# Refining an antibody Fv against a carboxypeptidase regulatory-like domain-containing protein

The starting design is an antibody Fv whose heavy chain (HC) and light chain (LC) both rest on the target, a carboxypeptidase regulatory-like domain-containing protein from Gemmataceae. All structures and outcomes here are computed predictions, untested by experiment.

Target sequence: MTNRAMTDKRPLPKALGRMLGMGLLAGLLAAVGCAGERKPIVPVRGTIRFSDGQPLPAGTTLKFEPAEGRTGTATATVEAGGSFQAIHVSGRSGVEIGKYMVQVFPPREAEKEFYKYVSREAAEGSLIAEVREGTENLQLTLPKTGRSP

Starting design: VH: DVQLQESGPSLVKPSQTLSLTCSVTGDFVANSERSWIRKFPGNRLEYMGFVDYRGRTYYNPSLKSRISITRDTSKNQYYLDLNSVTTEDTATYYCANYSGIYWGQGTLVTVSA VL: DIVLTQSPATLSVTPGNSVSLSCRASQSIDDDLHWYQQKSHESPRLLIKYVDYLFSGIPSRFSGSGSGTDFTLSINSVETEDFGMYFCQQSDSDPWTFGGGTKLEIK

The predicted pose of the binder on its target:
């Protein structure tokens, strides 16, 4: 098992400094370069489980919040078995290259049990994901601890 | 950042259908259970119902014959339809997610002849 | 329907003092009790889920306690931004219901 990004066989989209089919123009590059804080969006799939090995319940929402810089957010809905595929806030499949805090929101049916055993810190910001070229199979583990009564 | 925004008429006549829209930005409408809640004059809050992430609906029994909550994932919106309104349906209507974390600004709807 | 009775209806307090707001359920709701704040001209804001789970961005001066039928929201050293309405809400039984609210106001 590895929490490393795995290679995705699809080409990485490049939004910065690229001109399709022609030489670089300063004016066109400047328009693309004004979006230069945006990074290429790459496919991101993975699994998420609790620290006891159990998968998170289907319907759990993951939100990829930028930990550094100004990349856009992405979200995913966890499927049965703990798998997910992330979707950029723009509606495109994938996540911008960058470092993210992964925030976890339980579905209605699991909310009470989730908050009993998952701390606020774990749910909101302790889970870090680094998305880079070739990220394919992100494996996340959410700490599961008792909360104080 | 997630934002919810209610829109619709501010005045509805008795016996008509009250129709409201909640527009969601910063999140996808299907990512969470999406709720409608209303606040009557005098600060009484009522949980009206929700649509879950699979599209199934749950309604307050006091409204069951009159209420419909639907969503349109392509527009990233969800809706409240409340049939056969009376003056007792005058309230501020909020869209919110089920967990109560995100709320719209609220829209006052007056039911008056 | 489960009735949630909040008391007092209005609570006047000088900033810096501590207060407790009561919510009583008409039958046991286990720990399925949540607290919201609503200031004038604002939407409700979630403070606490399941009696004592304090949400992100909510100051640590807020805390919750109780079980069964009797629940308390405590505010240690009230600040001026804390004035407004407070509602409890239960999610134990359909339909989910809110309490009638407590207005916290400056003395």
């Amino acid at each position: 098992m590895t929490n490393r990004a795995m290679t995705d066989k699809r080409p990485l989209p490049k939004a910065l400094g690229r001109m399709l089919g022609m030489g670089l123009l300063a004016g066109l590059l400047a328009a693309v370069g004004c979006a230069g804080e945006r990074k290429p969006i790459v496919p991101v799939r993975g699994t998420i489980r609790f620290s006891d090995g159990q998968p998170l319940p289907a319907g759990t929402t993951l939100k990829f919040e930028p930990a550094e810089g100004r990349t856009g957010t992405a979200t995913a809905t966890v499927e049965a078995g703990g798998s997910f595929q992330a979707i950029h806030v723009s509606g495109r499949s994938g996540v911008e290259i960058g470092k993210y805090m992964v925030q976890v929101f339980p579905p209605r049916e699991a909310e009470k049990e989730f908050y009993k055993y998952v701390s606020r810190e774990a749910a909101e910001g302790s889970l870090i994901a680094e998305v880079r070229e070739g990220t394919e199979n992100l494996q996340l583990t959410l700490p599961k601890t008792g909360r104080s009564p | 950042d997630v934002q919810l925004q209610e829109s619709g008429p501010s005045l509805v006549k008795p016996s008509q259908t009250l129709s409201l829209t909640c527009s969601v930005t910063g999140d996808f409408v299907a990512n969470s259970e999406r709720s409608w809640i209303r606040k009557f004059p005098g600060n009484r809050l009522e949980y009206m119902g929700f649509v879950d992430y699979r599209g199934r609906t749950y309604y307050n029994p006091s409204l069951k014959s009159r209420i419909s909550i639907t969503r349109d994932t392509s527009k990233n919106q969800y809706y409240l339809d409340l049939n056969s309104v009376t003056t007792e349906d005058t309230a501020t209507y909020y869209c919110a997610n089920y967990s109560g974390i995100y709320w719209g600004q609220g829209t006052l709807v007056t039911v008056s002849a | 329907d489960i009735v949630l009775t909040q008391s007092p209806a209005t609570l006047s307090v000088t900033p810096g003092n501590s207060v407790s707001l009561s919510c009583r359920a008409s039958q046991s709701i286990d720990d399925d009790l949540h607290w919201y704040q609503q200031k004038s001209h604002e939407s409700p804001r979630l403070l606490i889920k399941y009696v004592d789970y304090l949400f992100s961005g909510i100051p640590s001066r807020f805390s919750g306690s109780g079980s069964g039928t009797d629940f308390t929201l405590s505010i240690n050293s009230v600040e001026t931004e804390d004035f407004g309405m407070y509602f409890c809400q239960q999610s134990d039984s359909d339909p989910w219901t809110f309490g009638g609210g407590t207005k916290l106001e400056i003395k």

Numbering is sequential along each chain, and residues without an HC or LC label belong to the target.

In CDR-H1, HC Phe28 lies against Ile87, His88 and Val89, while HC Asn31 hydrogen-bonds to Thr75 and Thr77. HC Phe50, HC Tyr98 and LC Trp96 surround Arg108. LC Asp30, LC Asp31 and LC Asp32 form salt bridges with Lys112, LC Lys49 pairs with Glu111, and the aromatic residues of CDR-L2 cover Tyr115. Each mutant is built on and compared with the template, the best design so far.

## 1. LC Asp32 to His, LC Ser56 to Asp

The predicted effect of these changes is strongly negative. In the template, LC Asp32 pairs with Lys112 and LC Ser56 hydrogen-bonds to Glu124. The mutant cannot be placed confidently, so the cause is uncertain, but histidine removes a complementary charge and aspartate may repel Glu124.

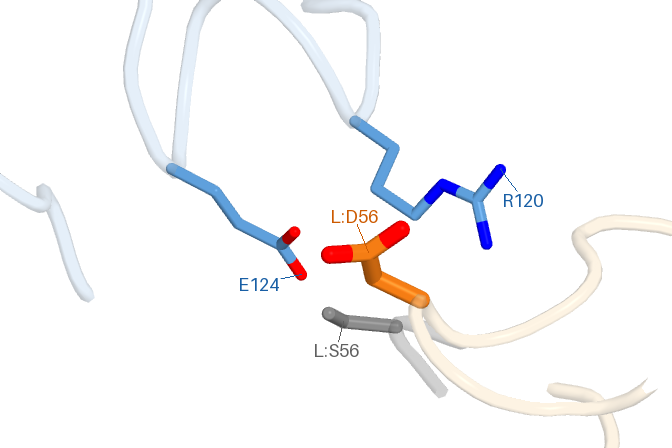
LC Ser56 to Asp, overlaid on the template's pose, with the old side chain gray, the new one orange, and target Arg120 and Glu124 blue. In every panel, a dashed line is a polar contact in that particular model; the description keeps to bonds found in a majority of the models.

## 2. LC Asp31 to Leu, LC Tyr53 to Trp

This pair has a large negative predicted effect, and no reliable pose emerges. Leucine cannot keep the salt bridge to Lys112. Tryptophan is bulkier than tyrosine and lacks its hydroxyl, which probably supplies the hydrogen bonds to the backbone of Val118 and Arg120.

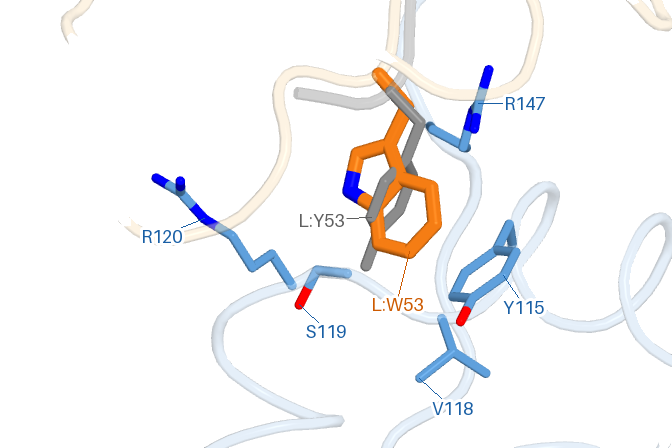
LC Tyr53 to Trp on the template's pose, near target Tyr115, Val118 and Arg120.

## 3. HC Ser99 to Arg, LC Trp96 to Tyr

The predicted effect is positive, and the mutant becomes the template. Where serine only grazes Glu111, HC Arg99 forms a salt bridge with it, lies against Arg108 and hydrogen-bonds to the Pro106 backbone. LC Tyr96 keeps the packing on Arg108 and adds a hydrogen bond to it. The pose shifts, moving HC Tyr98 from Arg108 to Thr61 and Phe105. Either new side chain could account for the gain.

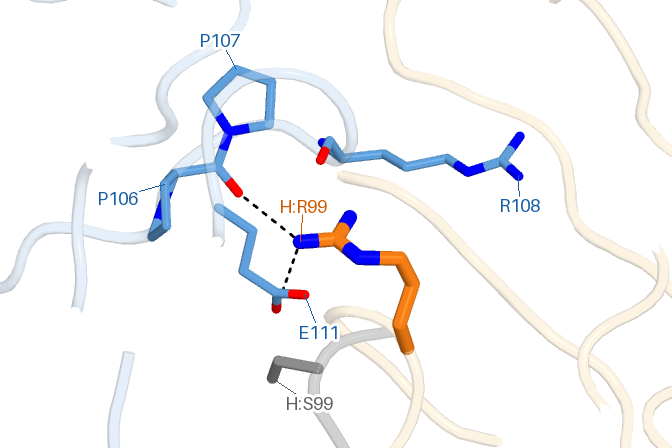
HC Ser99 to Arg, with the old binder laid onto the new pose, near target Pro106, Arg108 and Glu111.

## 4. HC Asn31 to Ser, LC Tyr53 to Ser

Together these changes have a strongly negative predicted effect, leaving the pose uncertain. HC Ser31 may be too short to reproduce asparagine's bonds to Thr75 and Thr77. LC Ser53 retains a hydroxyl but lacks the ring that lies along Tyr115, Ser119 and Arg120, and probably cannot reach the target backbone.

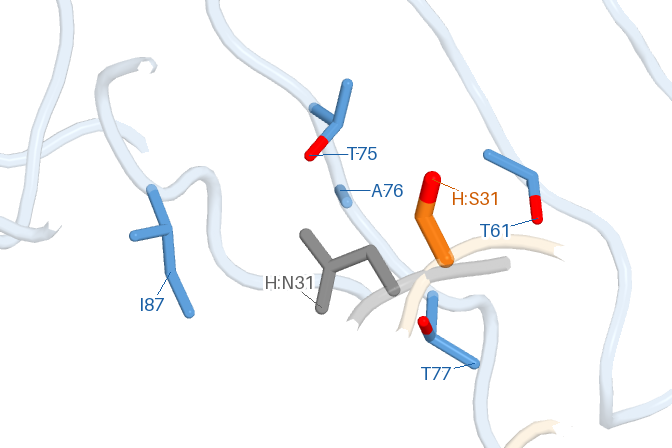
HC Asn31 to Ser on the template's pose, near target Thr61, Thr75 and Thr77.

## 5. HC Gly26 to Glu, LC Phe55 to Met

Here the predicted effect is strongly positive, and both changes are carried forward. HC Glu26 keeps glycine's backbone bond to Lys63 and now engages Thr73 through its side chain. LC Met55 preserves phenylalanine's contacts with Tyr115 and Arg120. These small local differences hardly explain so large a gain. It may owe more to a shift in pose, in which HC Glu33 gains a salt bridge with Arg108.

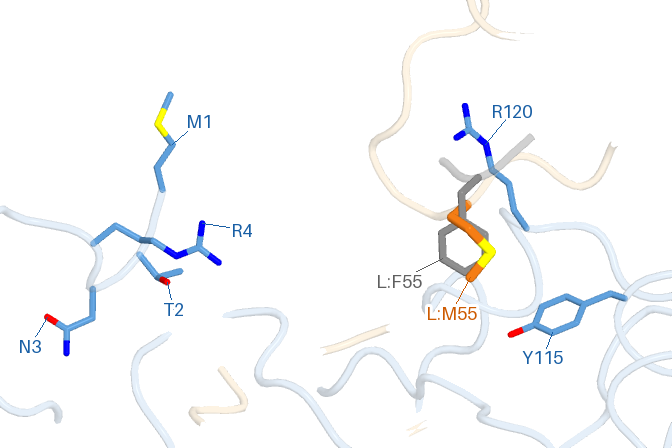
LC Phe55 to Met, with target residues including Tyr115 and Arg120.

## 6. HC Phe28 to His, LC Asp32 to Gln

The predicted effect is about neutral, so the template stays. HC His28 remains against Ile87 and trades other packing for hydrogen bonds to Thr75 and the His88 backbone. LC Gln32 loses the salt bridge and scarcely reaches Lys112. Either that bridge is dispensable or the new bonds compensate.

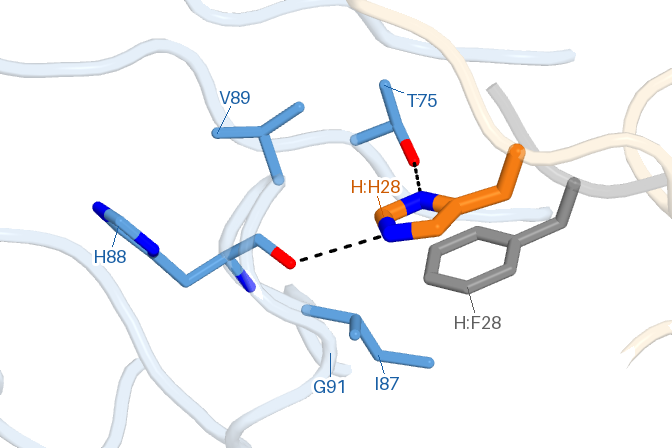
HC Phe28 to His beside target Thr75, Ile87, His88 and Val89.

## 7. HC Glu26 to Gly, HC Asn31 to Ala

A large negative predicted effect follows from this pair. Glycine gives up the bonds to Lys63 and Thr73, and alanine cannot make asparagine's side-chain bonds to Thr75 and Thr77. The pose shifts, with HC Phe28 leaving His88 and Val89, and HC Tyr102 leaving Phe105. Loosening two attachments at once may unseat CDR-H1.

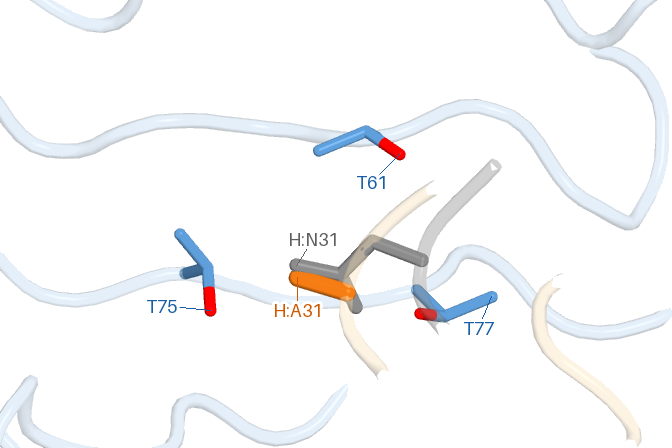
HC Asn31 to Ala beside target Thr61, Thr75 and Thr77.

## 8. HC Glu26 to Gly, HC Tyr98 to Leu

These changes have essentially no predicted effect and are not kept. HC Gly26 again loses its hydrogen bonds, while HC Leu98 gives up Thr61 but stays on Phe105, a suitable partner for a nonpolar side chain. New hydrogen bonds, from the HC Asn31 backbone to Thr77 and from HC Tyr47 to Arg108, may offset the losses.

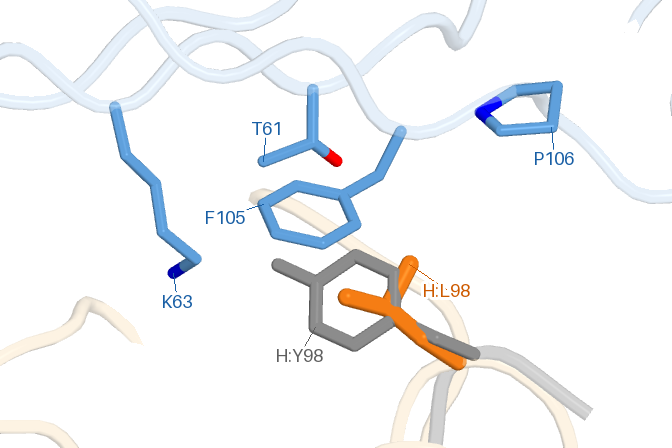
HC Tyr98 to Leu near target Thr61, Lys63, Phe105 and Pro106.

## 9. HC Asn31 to Ala, HC Tyr98 to Leu

For this combination the predicted effect is positive, giving a new template. HC Ala31 exchanges asparagine's contacts for a backbone bond to Thr77, and HC Leu98 again rests on Phe105. Along CDR-H1, HC Asp27 gains a salt bridge with Lys63, though it also nears the like-charged Glu65. HC Glu26 releases Lys63, and HC Phe28 leaves Ile87.

Mutant 7 contains the same alanine, so the accompanying changes matter. The smaller side chain may let the loop settle differently when HC Glu26 and HC Leu98 are present.

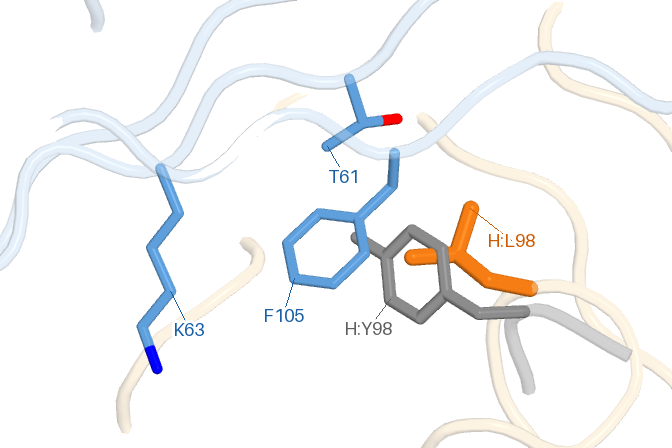
HC Tyr98 to Leu beside target Thr61, Lys63 and Phe105.

## 10. HC Tyr53 to Phe, LC Tyr53 to Val

The predicted effect is strongly negative, with no dependable pose. HC Phe53 retains the ring that in the template meets Ala58, Gly59 and Thr77. LC Val53 loses both ring and hydroxyl beside the stretch from Tyr115 to Arg120. The LC change is the likelier cause, consistent with mutants 2 and 4, although none isolates it.

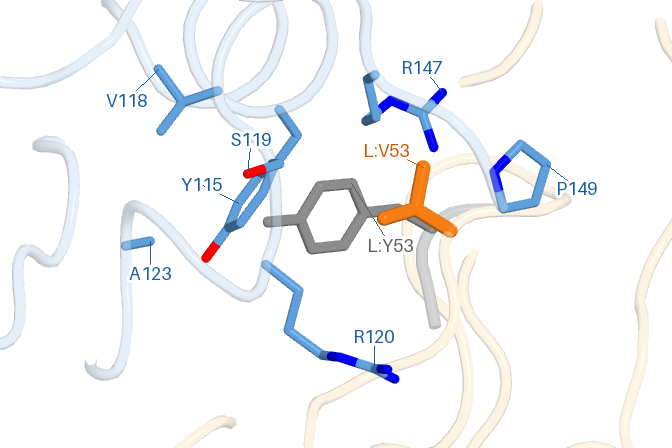
LC Tyr53 to Val on the template's pose, near target Tyr115, Val118, Arg120 and Arg147.

## 11. HC Val29 to Met, LC Asp30 to Tyr

This mutant shows a large negative predicted effect. In the template, HC Val29 sits against Ile87 and Val89 with its backbone bonded to Thr75, and LC Asp30 pairs with Lys112. Neither replacement holds a stable contact, and the shifted pose separates HC Asp27 from Lys63. Methionine may be too long for the valine site, and tyrosine offers lysine no opposite charge.

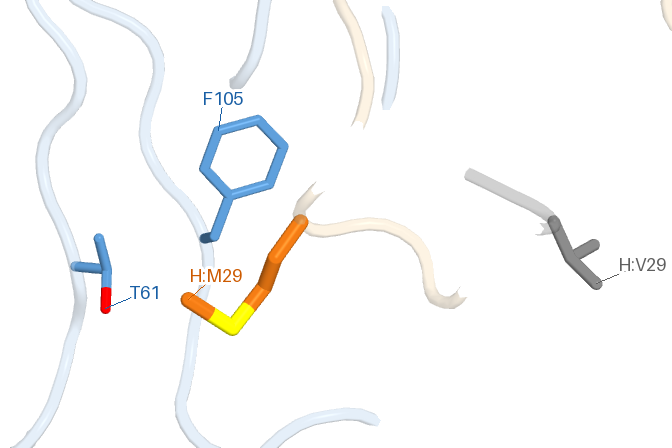
HC Val29 to Met, with the old binder laid onto the new pose and target Thr61 and Phe105 drawn.

## 12. HC Leu98 to Asn, HC Arg99 to Gly

Changing these CDR-H3 neighbors has a strongly negative predicted effect. Polar asparagine only brushes Phe105, where leucine packs. Glycine loses arginine's salt bridge to Glu111, its bond to Pro106 and its packing on Arg108. The disturbance extends to CDR-H1, where HC Val29 and HC Ala30 lose their backbone bonds to Thr75.

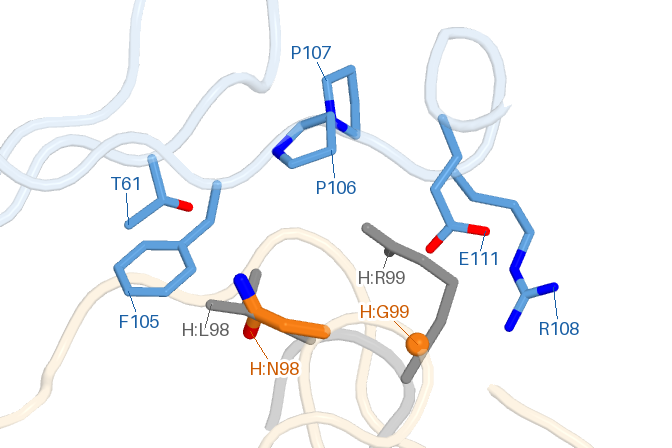
HC Leu98 to Asn and HC Arg99 to Gly near target Phe105, Pro106, Arg108 and Glu111.

## 13. HC Asp27 to Arg, HC Phe28 to Met

The predicted effect is negative. HC Arg27 abandons aspartate's partners, Lys63 and Thr73, for Ile87, perhaps because the lysine repels it. HC Phe28 lies on Thr61, Lys63 and Phe105 in this template, whereas methionine moves to Thr75, Ala76 and Ile87. HC Val29 loses its contacts, suggesting that the loop slips along the surface.

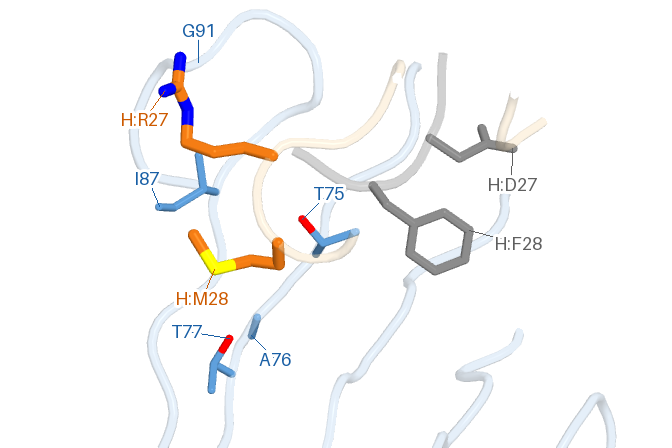
HC Asp27 to Arg and HC Phe28 to Met, with the old binder laid onto the new pose, near target Thr75, Ala76 and Ile87.

## 14. LC Asp32 to Pro, LC Asp52 to Thr

The pair's predicted effect is strongly negative, and the mutant has no clear placement. In the template, LC Asp32 pairs with Lys112 and LC Asp52 touches Pro149. Because mutant 6 tolerates LC Gln32, charge loss alone is a doubtful explanation. Proline may distort CDR-L1, or threonine may disturb CDR-L2.

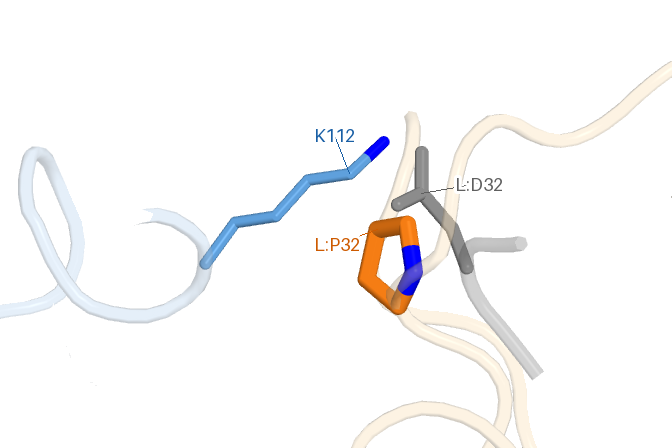
LC Asp32 to Pro on the template's pose, beside target Lys112.

## 15. LC Asp30 to Trp, LC Tyr96 to Arg

These changes produce a large negative predicted effect and no trustworthy pose. Tryptophan replaces a salt-bridge partner of Lys112 with uncharged bulk. Arginine brings a positive charge to where tyrosine packs against and hydrogen-bonds to Arg108, so repulsion is plausible.

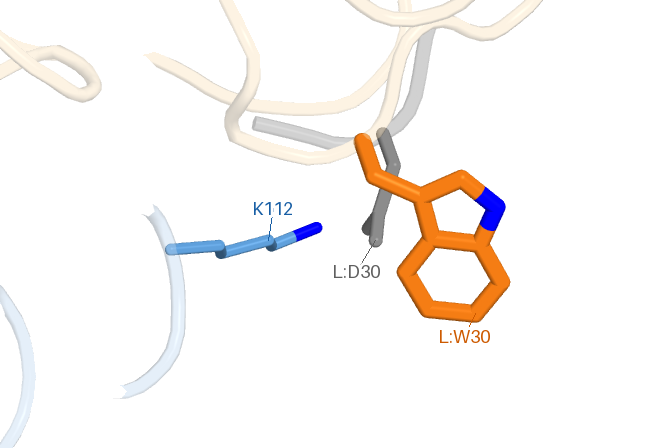
LC Asp30 to Trp on the template's pose, beside target Lys112.

## 16. LC Asp32 to Gly, LC Lys49 to Asp

The predicted effect is strongly negative, and the complex cannot be modelled with confidence. The template meets neighboring Glu111 and Lys112 with opposite charges. Glycine removes a partner of Lys112, while LC Asp49 probably repels Glu111 and forfeits lysine's packing on Tyr115.

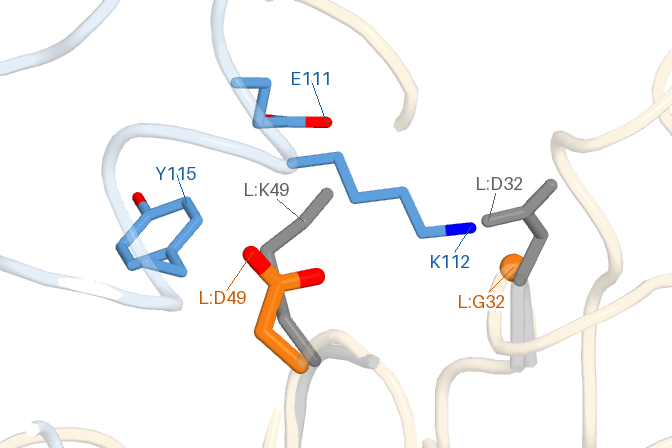
LC Lys49 to Asp and LC Asp32 to Gly on the template's pose, near target Glu111, Lys112 and Tyr115.

## The resulting design

Mutant 9 is the best overall, predicted to be far better than the start and modelled with a confident interface. It carries HC Gly26 to Glu, HC Asn31 to Ala, HC Tyr98 to Leu, HC Ser99 to Arg, LC Phe55 to Met and LC Trp96 to Tyr.

Final design: VH: DVQLQESGPSLVKPSQTLSLTCSVTEDFVAASERSWIRKFPGNRLEYMGFVDYRGRTYYNPSLKSRISITRDTSKNQYYLDLNSVTTEDTATYYCANLRGIYWGQGTLVTVSA VL: DIVLTQSPATLSVTPGNSVSLSCRASQSIDDDLHWYQQKSHESPRLLIKYVDYLMSGIPSRFSGSGSGTDFTLSINSVETEDFGMYFCQQSDSDPYTFGGGTKLEIK

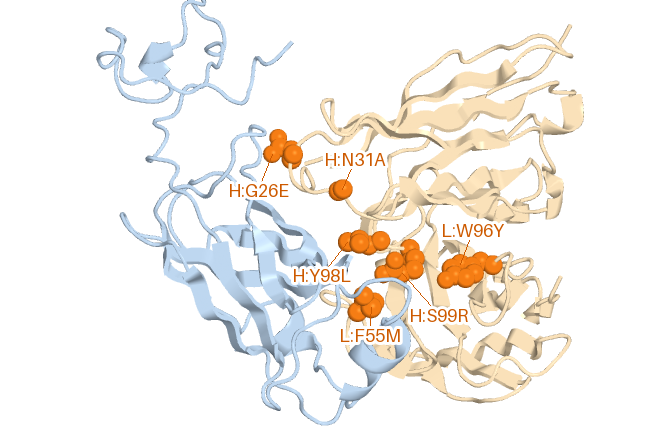
The final complex, with the target pale blue, the binder pale orange and side chains that differ from the start as orange spheres.

## What this target wants

Because the changes come in pairs, preferences at single positions are inferences. Around the target's charged residues, the predictions favor HC Glu33, HC Phe50 and LC Tyr96 at Arg108, the long basic HC Arg99 and LC Lys49 at Glu111, and the CDR-L1 aspartates at Lys112. Glutamine appears tolerable at LC 32.

They also favor tyrosine at LC 53, offering a ring to Tyr115 and a hydroxyl to the nearby backbone, and hydrophobic side chains such as HC Leu98 on Phe105. CDR-H1 fares best with acidic HC Glu26 and HC Asp27, the latter facing Lys63, and compact residues at HC 29 to 31 whose backbone bonds to Thr75 and Thr77.

The predictions argue against reversing charges opposite Lys63 or Glu111, replacing LC Tyr53, stripping the packing from HC 98 and 99, placing bulky aromatics at LC 30, and introducing histidine, proline or glycine at LC 32.